# A nanobody against an Aliarcobacter winged helix-turn-helix protein

The target is a winged helix-turn-helix domain-containing protein from Aliarcobacter.

Target sequence: MKSKRSKSQKAQIKEWLEDGLEIDFWKAVEYFKCRSLPQRVEELRKEGLKIKTKYEDGTRCATYYLEKEANAK

Starting nanobody: QVQLQQSGGGLVQAGGSLRLSCAASGRTDEIVYTGWFRQAPGKEREFVGGITFRLGLTTYADSVRGRFTISRDDAKATVYLQMNSLKPEDTAVYYCATIVRYSAGRARLVEYIWGQGTQVTVSS

The two are predicted to dock like this:
Amino acid sequence: MKSKRSKSQKAQIKEWLEDGLEIDFWKAVEYFKCRSLPQRVEELRKEGLKIKTKYEDGTRCATYYLEKEANAK
Amino acid sequence: QVQLQQSGGGLVQAGGSLRLSCAASGRTDEIVYTGWFRQAPGKEREFVGGITFRLGLTTYADSVRGRFTISRDDAKATVYLQMNSLKPEDTAVYYCATIVRYSAGRARLVEYIWGQGTQVTVSS
Repeated sequence: MKSKRSKSQKAQIKEWLEDGLEIDFWKAVEYFKCRSLPQRVEELRKEGLKIKTKYEDGTRCATYYLEKEANAK
Repeated sequence: QVQLQQSGGGLVQAGGSLRLSCAASGRTDEIVYTGWFRQAPGKEREFVGGITFRLGLTTYADSVRGRFTISRDDAKATVYLQMNSLKPEDTAVYYCATIVRYSAGRARLVEYIWGQGTQVTVSS
């Protein structure tokens, strides 16, 4: 059964992503005390959030974001 | 642009309380998150707590949970850190940091803005 902290972490990560912010493992741990970011992302994907993954040069750490459609190029 | 002005802080006895303020000016309607951080001499900066602006959700470091509370006064564009039951280990320079998301044409930009820092000293 998921803890109250885990439910709060998911809600905070969802708000973060919906506000157009990106999140990686280090930010999830630092800002939300979430050591299970991939699990929270997968849960949010199952809820219908279109979360994309990218990697920065020189890092193995995934960065997650919500890419919203633009009305123009 | 957003500028931050910190206030509060000072010297207090263990068990005492202080309230820190982080007042934002400028384009404050673009703020999406404010975090509090602290750095003790010779140590790395550490996260204290933060608040999301749309839902008002808070998270705290384990070392301060139950003792520190973050709140907002939207009319003054100010975030507060209420620190109760202070311990000598809480002695540090405290920084607020605000995340701003704004549009530049069709691009969305994210900027981190840091306050100047305020000293908190907790004596035994």

Every structure and binding outcome here is predicted by a model rather than measured.

## CDR1, CDR2 and the target's helices

The first variant swaps L to S at position 55 of the binder, numbering sequentially along each chain. Once this swap is made, the predicted interaction stays much as it was. Neither this CDR2 variant nor the starting design settles reliably on the target, so there are no contacts to compare. The starting design remains the baseline.

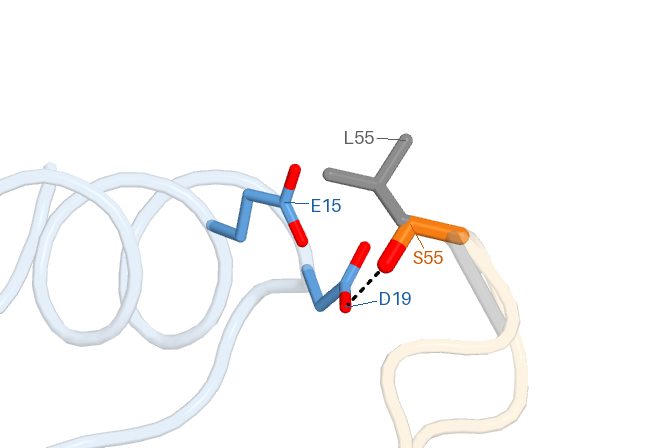
L to S at position 55, with the old binder laid onto the new pose, the old side chain gray, the new one orange, and target E15 and D19 blue. In every panel, a dashed line is a polar contact in that particular model; the text follows the consensus of the predictions, so the two can differ.

Next come Y to F at position 33, in CDR1, and R to G at position 106, in CDR3. This variant's predicted affinity is higher, and it becomes the baseline. The nanobody now has a defined pose, with its F33 against the target's W16, Y31 and F32. Dropping the hydroxyl plausibly suits these aromatic surroundings. Binder G106 makes no lasting contact, though this pair alone cannot separate the two effects.

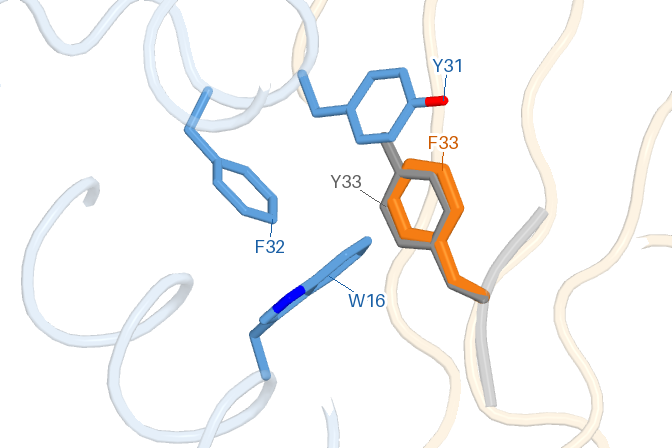
Y to F at position 33, with target W16, Y31 and F32.

With F to L at position 33 and L to F at position 55 applied, binding is expected to fall sharply. The defined pose disappears. Leucine may be a poor substitute for a flat ring among the target's aromatics, or phenylalanine may crowd the spot where binder L55 lay against target E15.

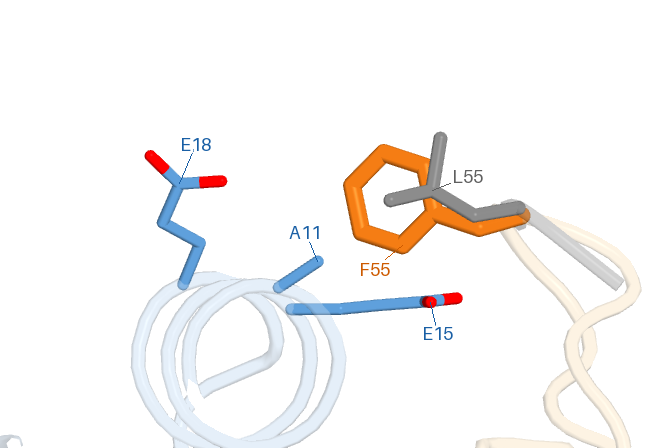
L to F at position 55, laid onto the baseline pose, with target A11, E15 and E18.

If the binder takes V to F at position 32 and L to P at position 55, it is predicted to bind far less strongly. Again it cannot be placed reliably. In the baseline, V32 of CDR1 rests on target D19 and L21, where a ring may not fit. Binder L55 makes a backbone hydrogen bond to target E15, which proline, rigid and lacking an amide hydrogen, could disrupt.

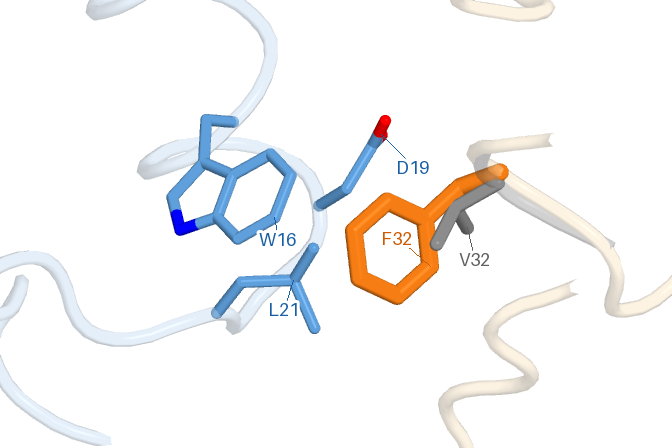
V to F at position 32, laid onto the baseline pose, with target W16, D19 and L21.

The model says F to Y at position 33 weakens the interface. The pose that held the ring against target W16, Y31 and F32 is lost even though binder G106 remains, which isolates a preference for phenylalanine. My reading is that the hydroxyl lacks either room or a hydrogen-bond partner. F33 stays in the binder.

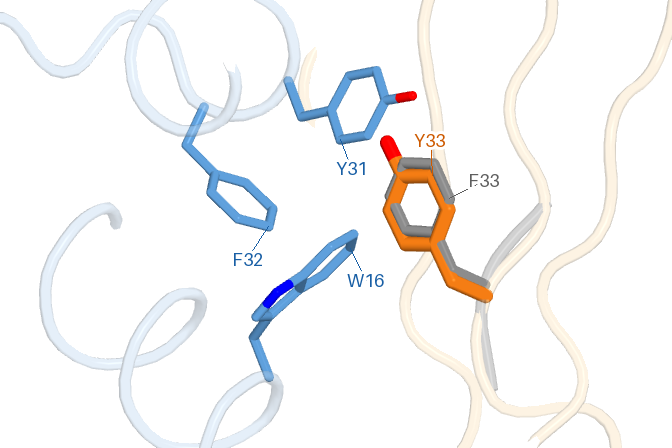
F to Y at position 33, with target W16, Y31 and F32.

## CDR3 and the loop at target L21

Once S to Y at position 103 and V to I at position 110 are made, the modelled interaction is strengthened, and both are carried forward. Binder S103 had no stable contact, and Y103 only grazes target K73. Like the valine before it, I110 leans on target L21, perhaps covering it better with its extra carbon. Binder R108 also reaches target G20, while binder T59 loses a hydrogen bond to the backbone of target Y31. Neither swap can take sole credit.

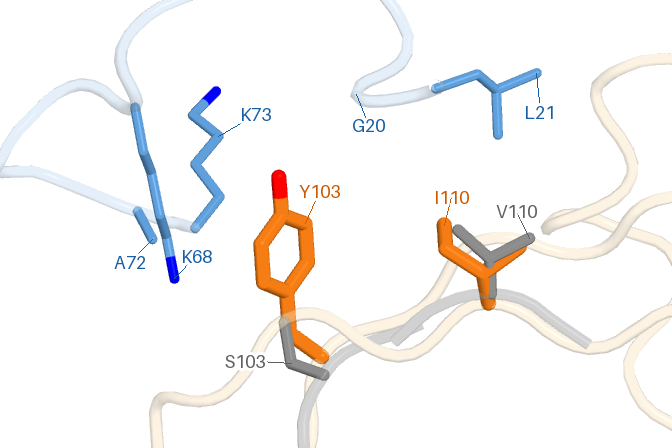
V to I at position 110 and S to Y at position 103, with target G20, L21, K68, A72 and K73.

## Along the target helix from Q12 to D19

For T to L at position 52, in CDR2, computed affinity is higher than the baseline's, and the swap is kept. Threonine touched target E15 and hydrogen-bonded to it. Leucine gives up that bond but spreads across target Q12, E15, W16 and F32, and this broader packing probably pays for the loss. Its neighbours adjust: the backbone of binder T58 replaces T59 in bonding to target Q12, T59 regains its bond to target Y31, and binder F33 lets go of target F32.

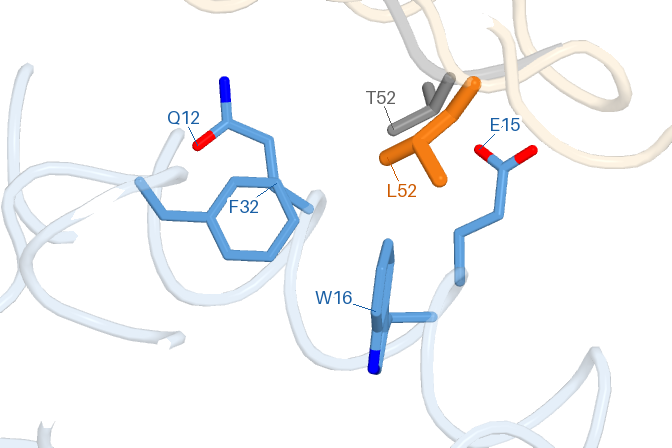
T to L at position 52, with target Q12, E15, W16 and F32.

With R to G at position 54 and R to G at position 108 applied, predicted binding is greatly reduced. Binder R54 lay along target E15 and formed salt bridges with E18 and D19, whereas glycine keeps only the backbone bond to E15. At binder position 108, contact with target G20 gives way to a faint brush with K68. I suspect the lost salt bridges most, but the second swap or looser loops could also contribute.

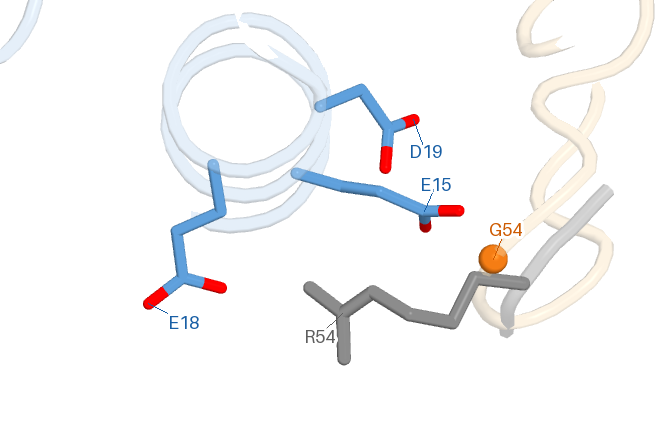
R to G at position 54, with target E15, E18 and D19.

If CDR2 takes L to S at position 55 and L to S at position 57, the nanobody is expected to bind more strongly, and this becomes the baseline. The leucines rested on target A11, Q12 and E15. Now binder S55 keeps the backbone bond to E15 and adds a side-chain one, while S57 hydrogen-bonds to Q12, although binder L52 slips off target W16. Small hydroxyl groups seem to suit this polar stretch. Serine 55 made no difference in the starting design, perhaps because there was no stable pose to reinforce.

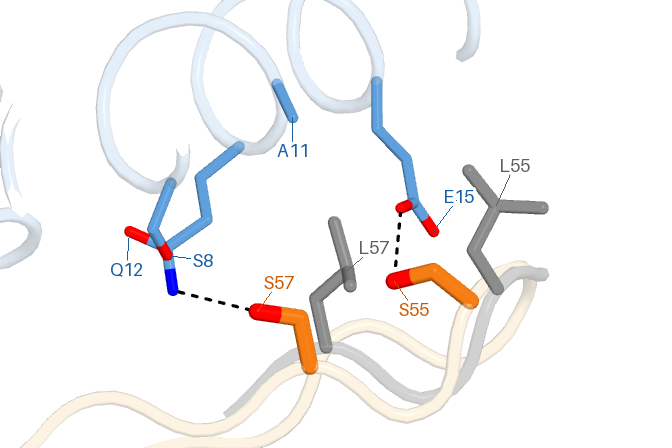
L to S at positions 55 and 57, with target S8, A11, Q12 and E15.

According to the model, V to A at position 32 leaves the interface about as strong, so the baseline keeps valine. Alanine still touches target D19 but no longer reaches L21. Meanwhile binder R101 trades its hydrogen bond with the backbone of target D19 for a salt bridge, which may compensate.

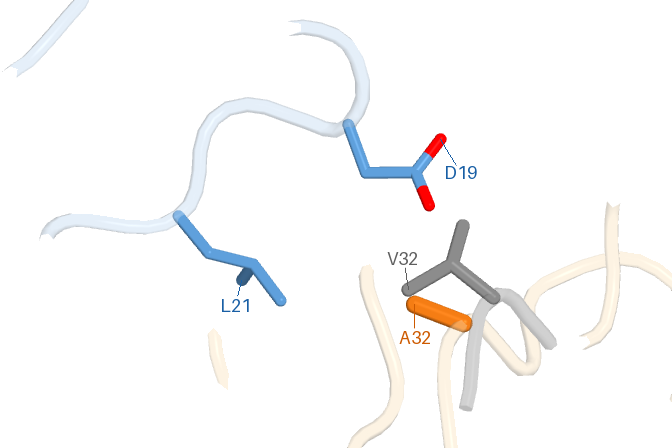
V to A at position 32, with target D19 and L21.

Once S to L at position 55 and A to V at position 107 are made, the predicted interaction is badly undermined. Leucine lies on target A11 and E15 but cannot make serine's side-chain hydrogen bond, and binder T58 loses its backbone bond to target Q12. Position 107, in CDR3, has no persistent contact either way. That points toward position 55, though valine could act indirectly by reshaping its loop.

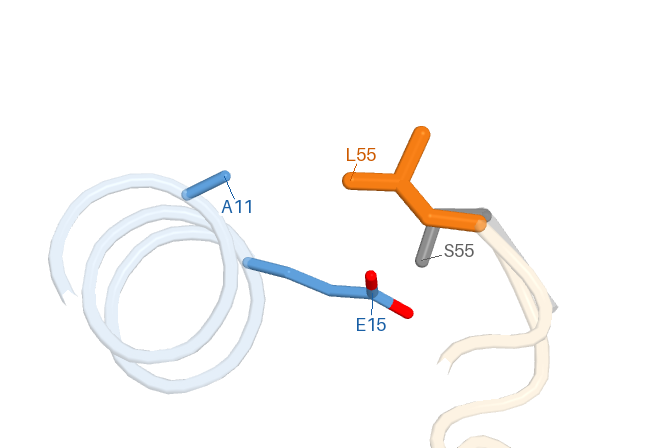
S to L at position 55, with target A11 and E15.

The variant with F to L at position 53 has about the same computed affinity as the baseline and is not kept. Either side chain at this CDR2 position only skims target E15, so there seems little to gain or lose directly.

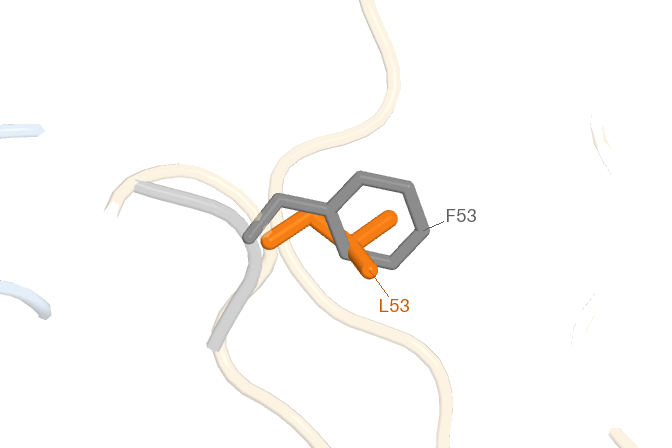
F to L at position 53, with no target residue near enough to draw.

With V to A at position 32 and F to L at position 53 applied together, modelled binding is reduced, although each was tolerated alone. Binder A32 again misses target L21, and L53 hardly meets target E15. The salt bridge from binder R101 does not appear this time, but the contacts do not clearly explain the combined cost.

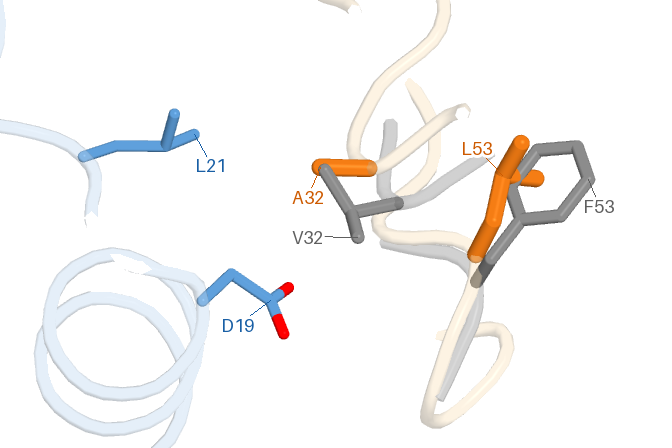
V to A at position 32 and F to L at position 53, with target D19 and L21.

If the binder takes L to R at position 52, it is predicted to bind much less strongly. Leucine's packing on target Q12, E15 and F32 is exchanged for packing on E15 and W16, a salt bridge with E15 and a hydrogen bond to the Q12 backbone. That sounds attractive, but binder V32 leaves target D19, binder F33 leaves target Y31, and binder R54 loses its backbone bond to E15. The long, charged side chain apparently gains contacts at its neighbours' expense.

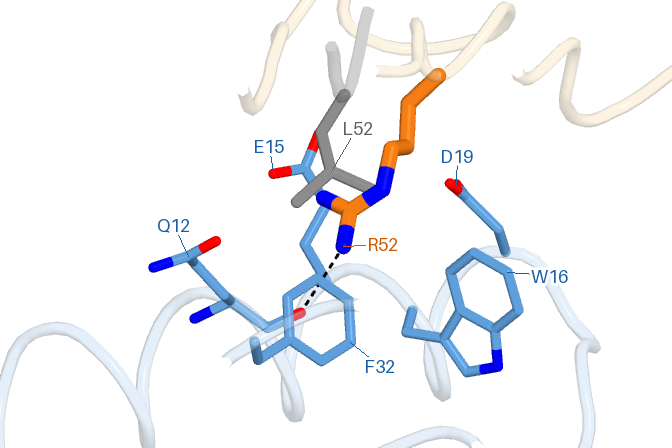
L to R at position 52, with target Q12, E15, W16, D19 and F32.

## Around target D19 and L21

The model says S to A at position 57 with R to K at position 101 weakens the interface. Alanine touches target Q12 without serine's hydrogen bond, and binder T58 loses its own bond there. In CDR3, lysine forms a salt bridge with target D19, replacing arginine's packing and its hydrogen bond to the D19 backbone. Either swap could be responsible, but keeping the charge evidently does not keep the contacts.

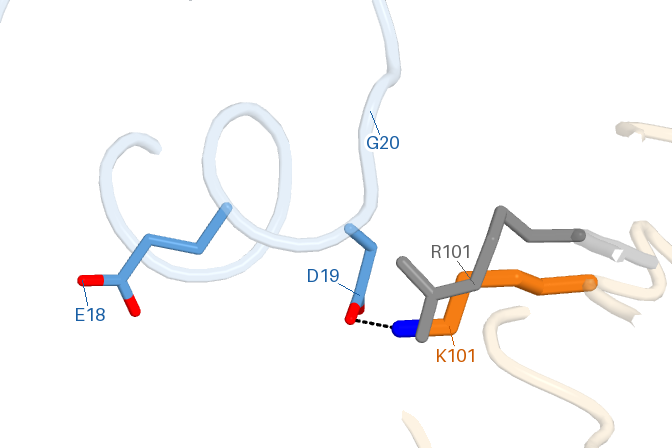
R to K at position 101, with target E18, D19 and G20.

Once I to R at position 110 is made, the computed interaction is roughly preserved, and the baseline stands. Arginine still lies against target L21, presumably using its aliphatic stem in place of isoleucine, and binder Y112 gains a hydrogen bond to target Y31.

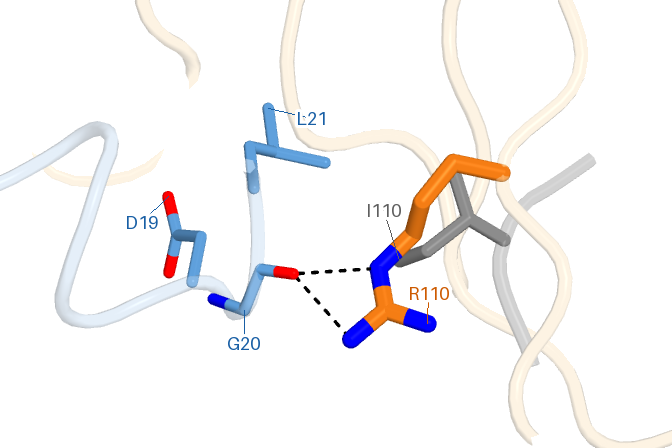
I to R at position 110, with target D19, G20 and L21.

For V to R at position 32 together with L to R at position 52, predicted affinity is far below the baseline's. Binder R32 retains valine's contacts with target D19 and L21, and R52 again pairs with target E15. However, the pose shifts, binder R54 loses its hold on E15, and binder S57 loses its bond to target Q12. Arginine 52 was already very costly alone, so this says little about arginine 32.

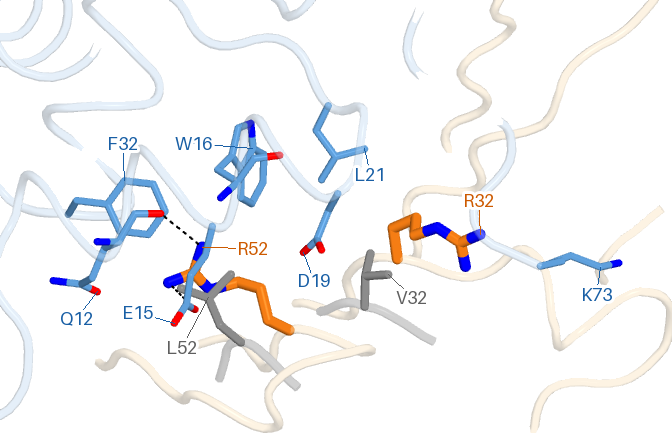
L to R at position 52 and V to R at position 32, with target Q12, E15, W16, D19, L21, F32 and K73.

## The whole interface

The best design overall is: QVQLQQSGGGLVQAGGSLRLSCAASGRTDEIVFTGWFRQAPGKEREFVGGILFRSGSTTYADSVRGRFTISRDDAKATVYLQMNSLKPEDTAVYYCATIVRYYAGGARLIEYIWGQGTQVTVSS

It carries Y to F at position 33, T to L at position 52, L to S at positions 55 and 57, S to Y at position 103, R to G at position 106 and V to I at position 110. Its modelled interface is well defined, and its predicted binding is far better than the starting design's.

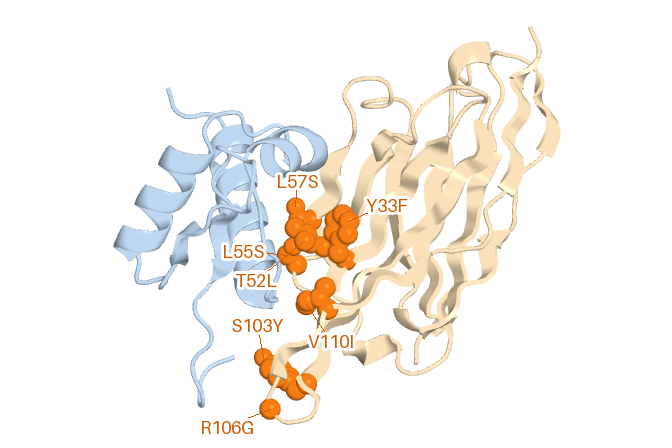
The final complex, with the target pale blue, the binder pale orange and side chains that differ from the start as orange spheres.

The predictions favor a binder that covers the target's aromatic patch of W16, Y31 and F32 with nonpolar side chains. That means phenylalanine rather than tyrosine at position 33, and leucine rather than threonine or arginine at 52. Binder F37 and F47 from the framework, along with T59 and I99, complete this cover, though none was varied.

Along the target's Q12, E15, E18 and D19, the favored designs offer polar partners: serines at binder positions 55 and 57, and arginines at 54 and 101. The support for these comes from paired swaps, so each is less certain individually. Beside target L21 there is more latitude, with isoleucine or arginine serving at binder position 110 and valine the safest choice at 32.

The predictions argue against arginine at 52 despite the nearby acid, against replacing both arginines at 54 and 108 with glycine, and against assuming that swaps tolerated separately, as at 32 and 53, will be tolerated together.